# A helical minibinder on ribosomal protein uS3

The surface covered by this minibinder joined a helical region near the target's amino terminus to a stretch of beta strands near its other end. It offered aromatic and aliphatic side chains, exposed backbone and a rim of charges. The target was uS3, a protein of the bacterial small ribosomal subunit.

Target sequence: MGQKTNPIGFRIGINKDWYSRWFDDGKEMSKKLKEDTIIRRYLMERLKDGWVSRIEIERTSRKLRVIIFTARPGLVIGKGGDQVESLKAEIKKLIGWEEKEETEKSEKKGKTEKKDSFQLDVKEIKVPELDARLVAYQIARQIEKRVSYRRAMKRAVQNAIRFGAKGIKVKCSGRLGGAEIARSEWYKEGRTPLHTIDANIDYWTDTAFTTAGTVGVKVWIFKEGVE

Starting binder: PSEKIIEFLRIIGESDEGKNILMNMLFNILIPADDEEMEEKYEKKMEKALDEEDYEKVHEIFLELIEDVEKKIKEQEEEENQ

Computed backbone of the complex, before any changes:
Amino acid sequence: MGQKTNPIGFRIGINKDWYSRWFDDGKEMSKKLKEDTIIRRYLMERLKDGWVSRIEIERTSRKLRVIIFTARPGLVIGKGGDQVESLKAEIKKLIGWEEKEETEKSEKKGKTEKKDSFQLDVKEIKVPELDARLVAYQIARQIEKRVSYRRAMKRAVQNAIRFGAKGIKVKCSGRLGGAEIARSEWYKEGRTPLHTIDANIDYWTDTAFTTAGTVGVKVWIFKEGVE
Amino acid sequence: PSEKIIEFLRIIGESDEGKNILMNMLFNILIPADDEEMEEKYEKKMEKALDEEDYEKVHEIFLELIEDVEKKIKEQEEEENQ
């Protein structure tokens, strides 16, 4: 009964919810999945103020391409590309790509893989108002800076609709406005796609850390399912 | 088999980013069912399982969800044939 969907990873990859664009016949899938997780964890922590929406990872038999999607590419690239090169070097070290002893890199010139087999790219998110992670991030940061949570939520909803979202829902939970009693408040606008299988939901959360405690932020953005 | 899938889910779920990815997958599986009650039910179940880091339960929830969605779609098809 519970086995009718063969490897959940294939179904997830087909829907692109996993943000990895590679397939393995399962022989080394666990190792590559662990590498993907290490890469994502490192980049999201290192670039937590870099307006990063997602990390996409593409693999072929010999190549690994990591793509950072951000609303602010300059924050990720750094002056003269210094930060991007540092990120690339650190990722290689973390997954054992030839960075076991970085200070002795010249001794490791004999690696069998091509020098360009690892790529790190940065791509711009043109419309952050339609990106659930960035919307959640922005609401949480505004709440931490003591912007009215209602204003932050309503503006996010208005902006998403203005930029073409089919629908949006935003929910905040916690001691809203510093209130003694925790509560939830949400705003929704637009339509759930009831009749189309090509619908897509972009869902993400963030947490605002305030002096009154935490406020959880949840964002659902409904889009057409075209890539 | 299911141990491999559970390991996959555990690796993904170790980070907050991974937990959000799994929630995102859940909501996208739910789209064809078009059922707000089912959506709320599975949101709560999955959030609890992820908070408890119970990846066997996470796996069970995805399997139950897929089955429920398929059943809902089949019922909708039968109503159209009436």

Every complex described here was modelled, and every binding outcome was a prediction rather than a measurement.

In the starting model, binder helix 1 rested against the target's Trp18, Leu33 and Lys34. Helix 2 ran along the target segment from Ala199 to Thr205, and glutamates in helix 3 paired with the target's Lys188 and Lys218. Each candidate added substitutions to the running best, initially the starting binder, and they were carried forward only if the prediction improved.

## Helix 1 and the flanks of the site

I11F with F27Y likely disfavored complex formation. Binder Ile11 had touched the target's Leu33 and Lys34, whereas phenylalanine reached Lys34 and Thr37. Binder Tyr27 kept the old ring's partners, the target's Ile201, Tyr203 and Trp220. The binder moved, and its Glu14 gained a salt bridge to target Arg41. Extra bulk at either position may have spoiled the fit.

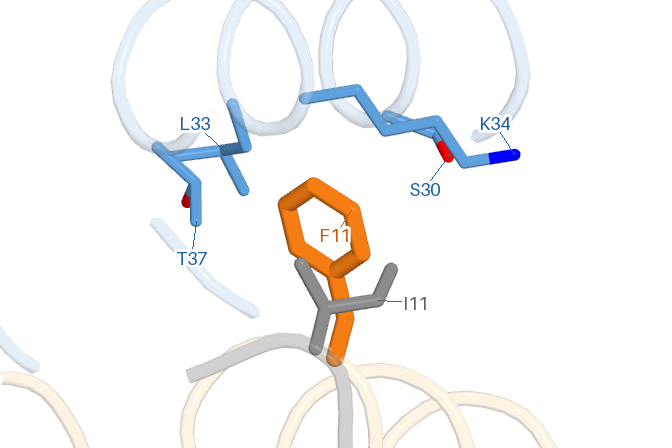
I11F near target Leu33, Lys34 and Thr37, with the old side chain gray, the new one orange and target residues blue, as in all the close-ups. Each close-up shows one of several predicted models, with close polar atoms joined by dashes; the description keeps to bonds found in a majority of the models.

The E7K, M25R form of the binder was predicted to grip the target less tightly. Position 7 lost its marginal contacts. Binder Met25 had no lasting partner, but arginine bonded to the backbone of target Ile12 and paired with target Asp17. As the binder repositioned, however, its Phe27 left target Ile201 and its Glu36 left target Lys188. The new contacts seemed to come at the expense of established ones.

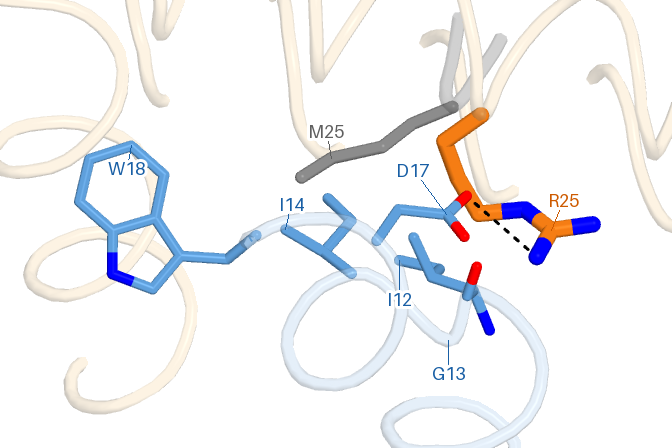
M25R beside target Ile12, Gly13, Ile14, Asp17 and Trp18.

For the E43Y, E47Y, E67V variant, the computed result was a large loss relative to the running best. No reliable complex emerged, so the new contacts could not be read. Binder Glu43 and Glu47 had both paired with target Lys218, while Glu67 had no consistent partner. Removing the negative charge around that lysine was the most plausible cause.

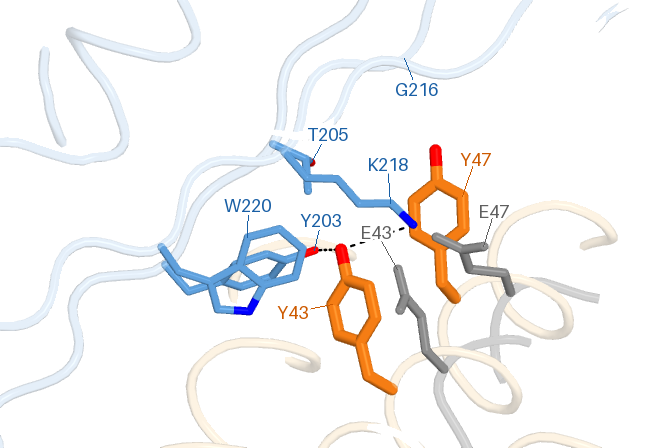
E43Y and E47Y near target Tyr203, Lys218 and Trp220.

When S2D, E7S and E47G were applied, predicted contact with the target weakened. None of the new residues engaged it. Glycine removed the salt bridge from binder position 47 to target Lys218 and may also have loosened helix 3. The binder settled differently, with its Phe8 no longer against target Leu33.

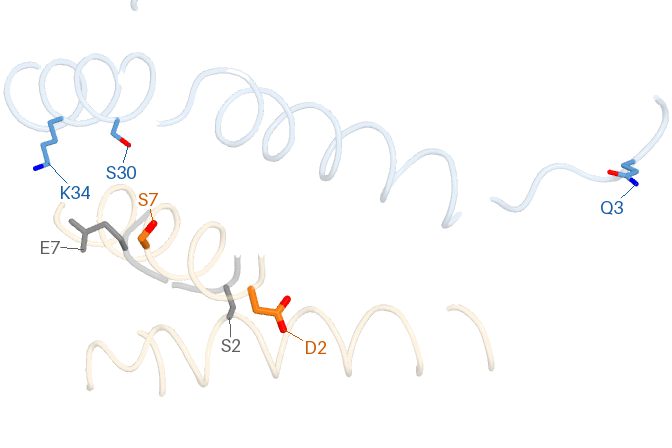
S2D and E7S near target Gln3, Ser30 and Lys34.

## The central helix and the binder's amino terminus

Relative to the running best, the M23Y, N28Y, I31M variant was predicted to bind far worse, and the model found no dependable placement. Binder Met23 had lain against target Tyr203, Asn28 had hydrogen-bonded to the backbone of target Ile201, and Ile31 had covered target Ala199 through Ile201. Bulkier or longer side chains may have kept helix 2 from approaching the strand closely.

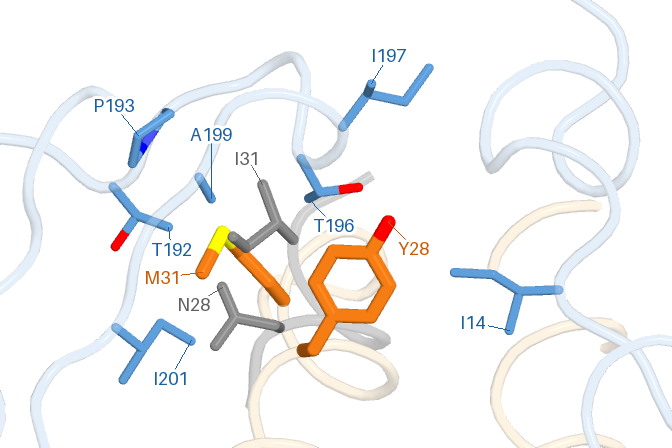
I31M and N28Y near target Thr196, Ile197, Ala199 and Ile201.

I21Q with F27V likely disfavored complex formation strongly, again leaving the binder's position uncertain. Binder Ile21 had touched the target's Trp18 and Trp204, and Phe27 had spanned its Ile201, Tyr203 and Trp220. Glutamine brought a polar group to a greasy spot, and valine was probably too short to replace the ring.

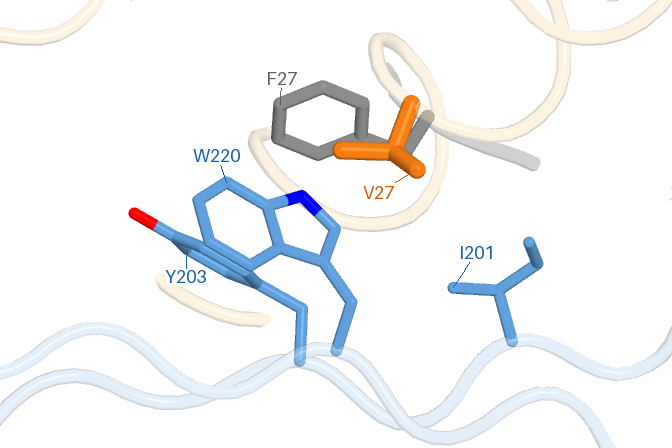
F27V facing target Ile201, Tyr203 and Trp220.

The P1S, K4R form was predicted to grip the target more tightly. Position 1 still had no lasting partner, and binder Arg4 only grazed target Asp25 and Gly26, much as lysine had grazed Gly26. The binder adjusted its seating, bringing its Asn24 side chain against target Tyr203. These modest changes did not clearly explain the gain. Both substitutions entered the running best.

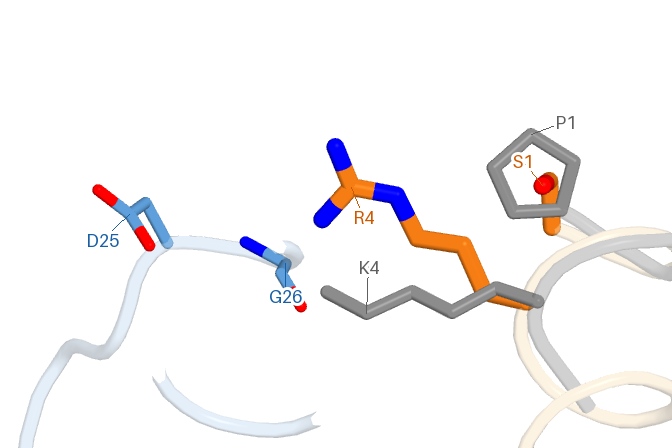
K4R and P1S near target Asp25 and Gly26.

Binding was next examined for I21Q, F27V and I61T, and the prediction was a large loss, with no trustworthy complex. Binder Ile61 had not engaged the target. The other substitutions again removed the hydrophobic side chains facing target Trp204 and the Ile201, Tyr203 and Trp220 patch. That pair had already been enough for a large loss, though its members were never separated.

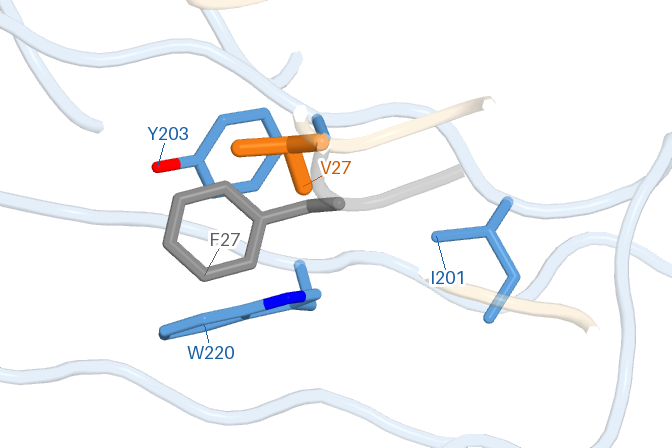
F27V with target Ile201, Tyr203 and Trp220 drawn.

With I5F and N28K applied, modelled contact weakened sharply. Binder Phe5 found target Ile8, where isoleucine had found nothing. Lys28 abandoned the backbone of target Ile201 for a salt bridge to target Asp17 and contact with Tyr203. In the displaced binder, Asn20 and Asn24 also lost their hydrogen bonds to the backbone of target Thr205 and Tyr203. This suggested that the short Asn28 amide had helped hold helix 2 in register.

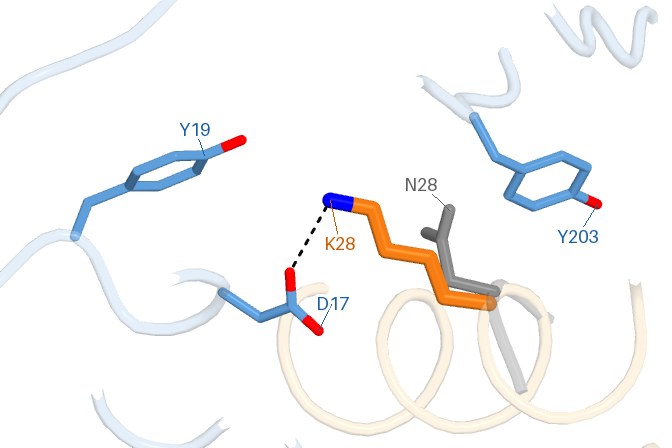
N28K near target Asp17, Tyr19 and Tyr203, with the old binder laid onto the new pose.

Relative to the running best, S2E with F8N was predicted to bind better. Position 2 stayed clear of the target. Binder Phe8 had simply leaned on target Leu33; asparagine kept that contact and added hydrogen bonds to target Ser30 and the backbone of Phe23. The binder's Ile12 and Leu22 also came against Phe23, and its Arg4 against target Asp24. A small amide seemed to suit this partly polar site, although Glu2 could have contributed. Both were carried forward.

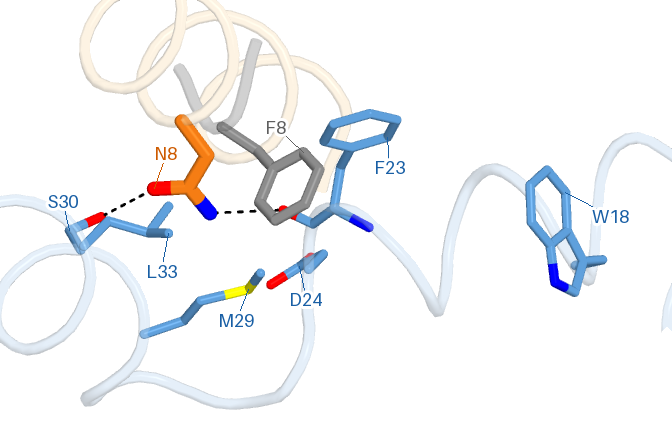
F8N among target Phe23, Asp24, Met29, Ser30 and Leu33.

## The loop and the charged rim

P32G with E80Q likely left complex formation about unaffected, and neither was retained. Binder Pro32 had only brushed the target's Arg11, Ile14 and Leu194, and glycine lost those contacts. Position 80 made no regular contact in either form. Neither original side chain appeared to bear much of the interface.

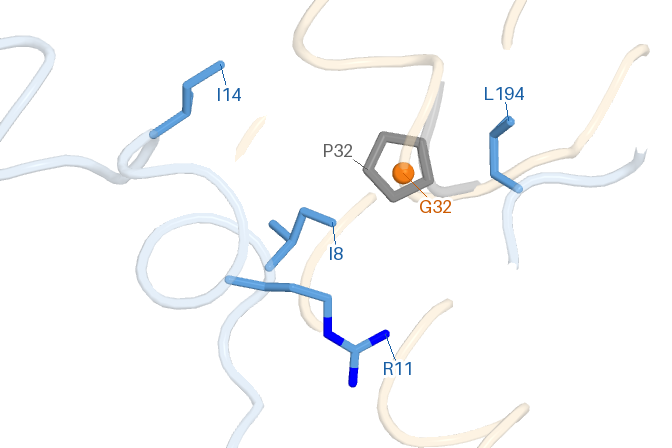
P32G near target Ile8, Arg11, Ile14 and Leu194.

The S1A, E43S form was predicted to grip far less tightly. By this stage binder residue 1 had a hydrogen bond to target Asp24, made through its backbone, so alanine preserved it. Ser43 lost the salt bridge to target Lys218. The binder's Asn20 also released target Thr205, and its Ile21 left target Trp204. Glu43 was the stronger suspect, perhaps because its charge pair steadied the neighboring helix too.

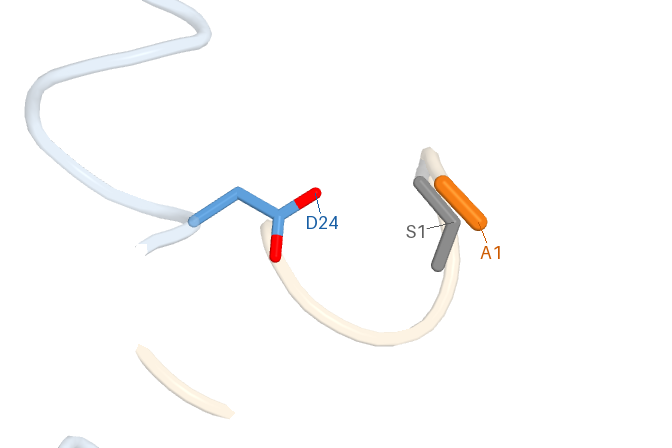
S1A beside target Asp24.

For E17D, N24K and D34R, the computed result was a gain over the running best. Binder Asp17 kept the salt bridge to target Arg133 and the contact with Trp204, but gave up Arg40. Lys24 traded a hydrogen bond to the backbone of target Tyr203 for a salt bridge to Asp202, while still lying against the tyrosine. Arg34 stayed on target Leu194 but lost aspartate's pairing with Arg191.

Binder Asn20 moved against target Thr205, though it lost the bond to that residue's backbone. The new charge pair at position 24 was a plausible source of the gain, but no variant isolated it. All three substitutions joined the running best.

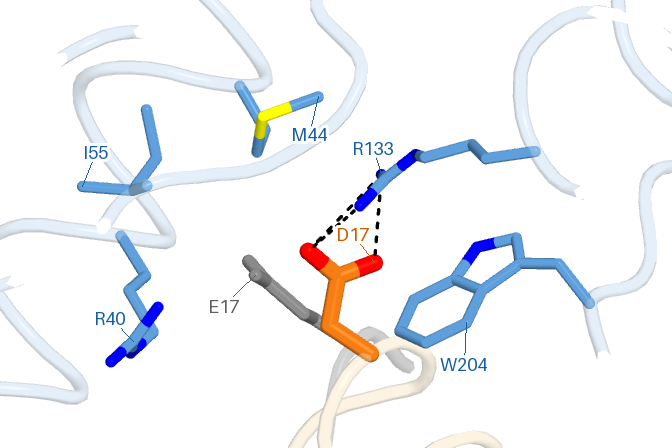
E17D near target Arg40, Arg133 and Trp204.

When R4E, S15A and I31A were applied, contact was predicted to weaken. Binder Arg4 had come to pair with target Asp24 and lie against Lys27; glutamate, unsuited to an acidic partner, touched only Gly26. Binder Ala31 kept target Ile201 but no longer reached Asn200, and position 15 remained marginal. Charge reversal and reduced packing could each have contributed.

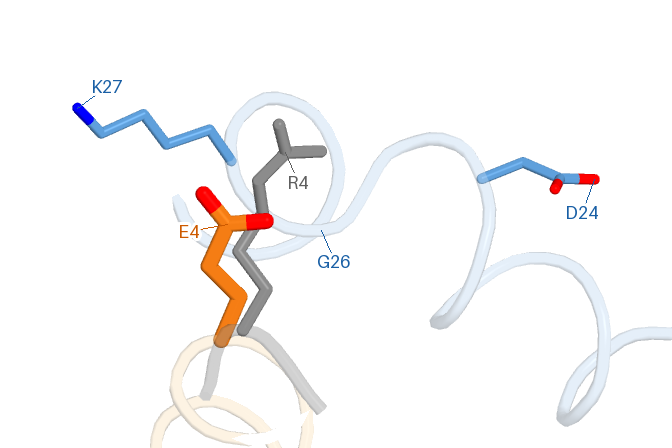
R4E near target Asp24, Gly26 and Lys27.

## Hydrogen bonds and salt bridges across the site

Relative to the running best, the N8H, I12R, D17Q variant was predicted to bind worse. Binder His8 still bonded to the backbone of target Phe23, but lost Ser30 and Leu33 while gaining Met29. Arg12 left the hydrophobic pair of target Phe23 and Leu33 for Trp22. Neutral Gln17 stayed against target Trp204 without the salt bridge to Arg133. Each substitution sacrificed something, so the loss could not be assigned to one.

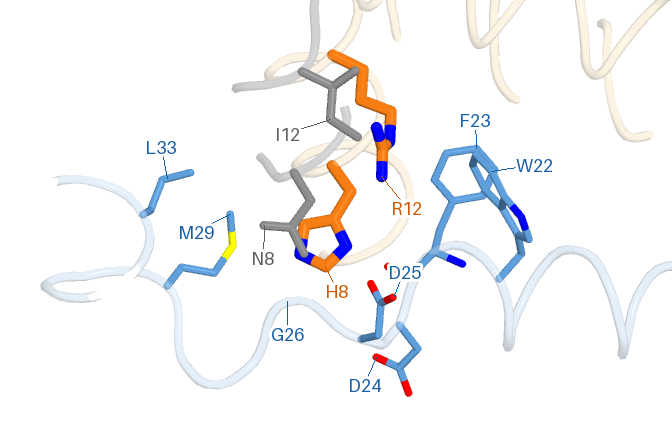
N8H and I12R near target Trp22, Phe23, Met29 and Leu33.

P32A, E47R and E70D likely disfavored complex formation. Binder Arg47 hydrogen-bonded to target Tyr203, but put a positive charge beside Lys218, where glutamate had formed a salt bridge. The shorter Asp70 lost contact with target Asn15, and Ala32 made only glancing contacts. Repulsion at Lys218 was a reasonable explanation, consistent with the losses in both earlier candidates that removed Glu47.

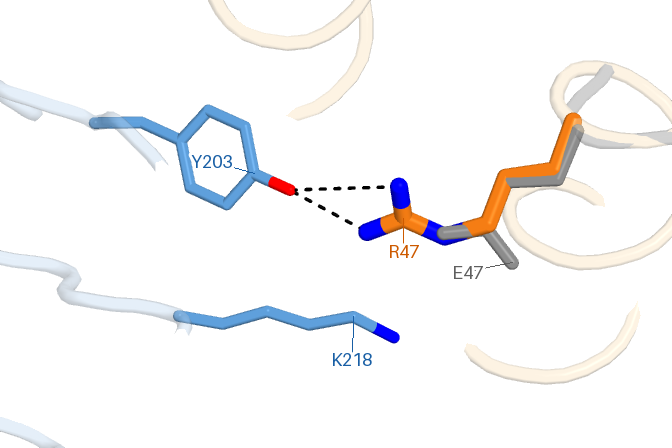
E47R beside target Tyr203 and Lys218.

The E36R, E39K, E70M form was predicted to grip far less tightly, and could not be placed with confidence. Binder Glu36 had paired with target Lys188, Glu39 had skimmed Trp220, and Glu70 had rested on Asn15. Turning two acids into bases on helix 3 probably set it against the target's lysines, although the methionine's role remained unknown.

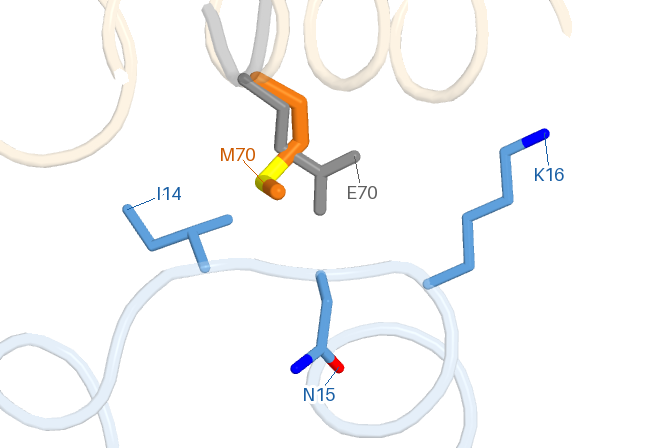
E70M near target Ile14, Asn15 and Lys16, with the variant laid onto the earlier design's pose.

For N8Y with R34M, the predicted result was a loss relative to the running best. Binder Tyr8 contacted the target's Phe23, Met29 and Leu33 but made neither of asparagine's hydrogen bonds. Nearby, binder Arg4, Ile11 and Ile12 lost target Lys27, Lys34 and Leu33, respectively. Binder Met34 kept target Leu194 and added His195. The ring may have pushed helix 1 outward, which fitted the poorer showing of designs with phenylalanine or histidine here.

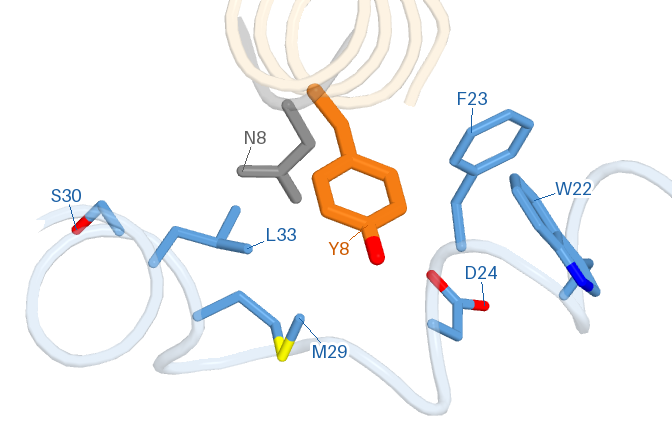
N8Y among target Phe23, Met29, Ser30 and Leu33.

## The whole interface

The overall best design carried P1S, S2E, K4R, F8N, E17D, N24K and D34R. It was predicted to bind far better than the start, with a confidently modelled interface.

Final binder: SEERIIENLRIIGESDDGKNILMKMLFNILIPARDEEMEEKYEKKMEKALDEEDYEKVHEIFLELIEDVEKKIKEQEEEENQ

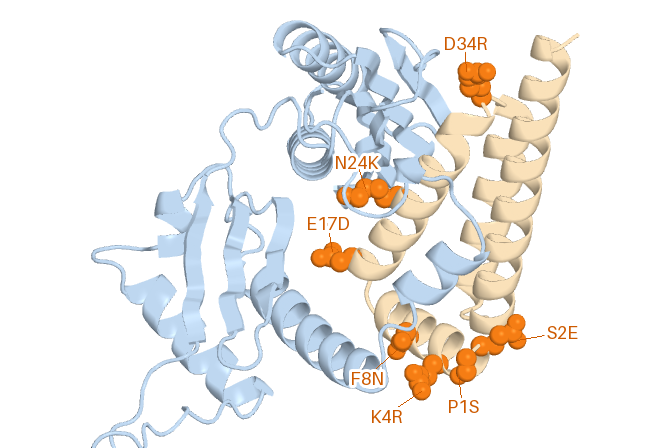
The final complex, with the target pale blue, the binder pale orange and side chains that differ from the start as orange spheres.

Because substitutions always came in groups, the preferences at single positions remained inferences. Along the target's strands, the predictions favored hydrophobic side chains on helix 2: Ile21 against target Trp204, Met23 against Tyr203, Phe27 across Ile201, Tyr203 and Trp220, and Ile31 beside Asn200 and Ile201. Short amides at binder positions 20 and 28 supplied hydrogen bonds to target Thr205 and the Ile201 backbone.

On the helical side, they favored a small amide at binder position 8, able to bond to both target Ser30 and the Phe23 backbone, with isoleucines at 11 and 12 covering target Leu33. Binder Ile5, Leu9, Leu22 and Met25 gathered around target Phe23, and helix 4 covered target Asn15, Lys16 and Tyr19.

Around the rim, the predictions favored complementary charge: binder Arg4 for target Asp24, Lys24 for Asp202, Asp17 for Arg133, Glu36 for Lys188, and Glu43 and Glu47 for Lys218. They argued against neutralizing or reversing the helix 3 acids, placing rings at binder position 8, lengthening Asn28, or stripping hydrophobic bulk from helix 2. New contacts rarely paid when the model made them by giving up these anchors.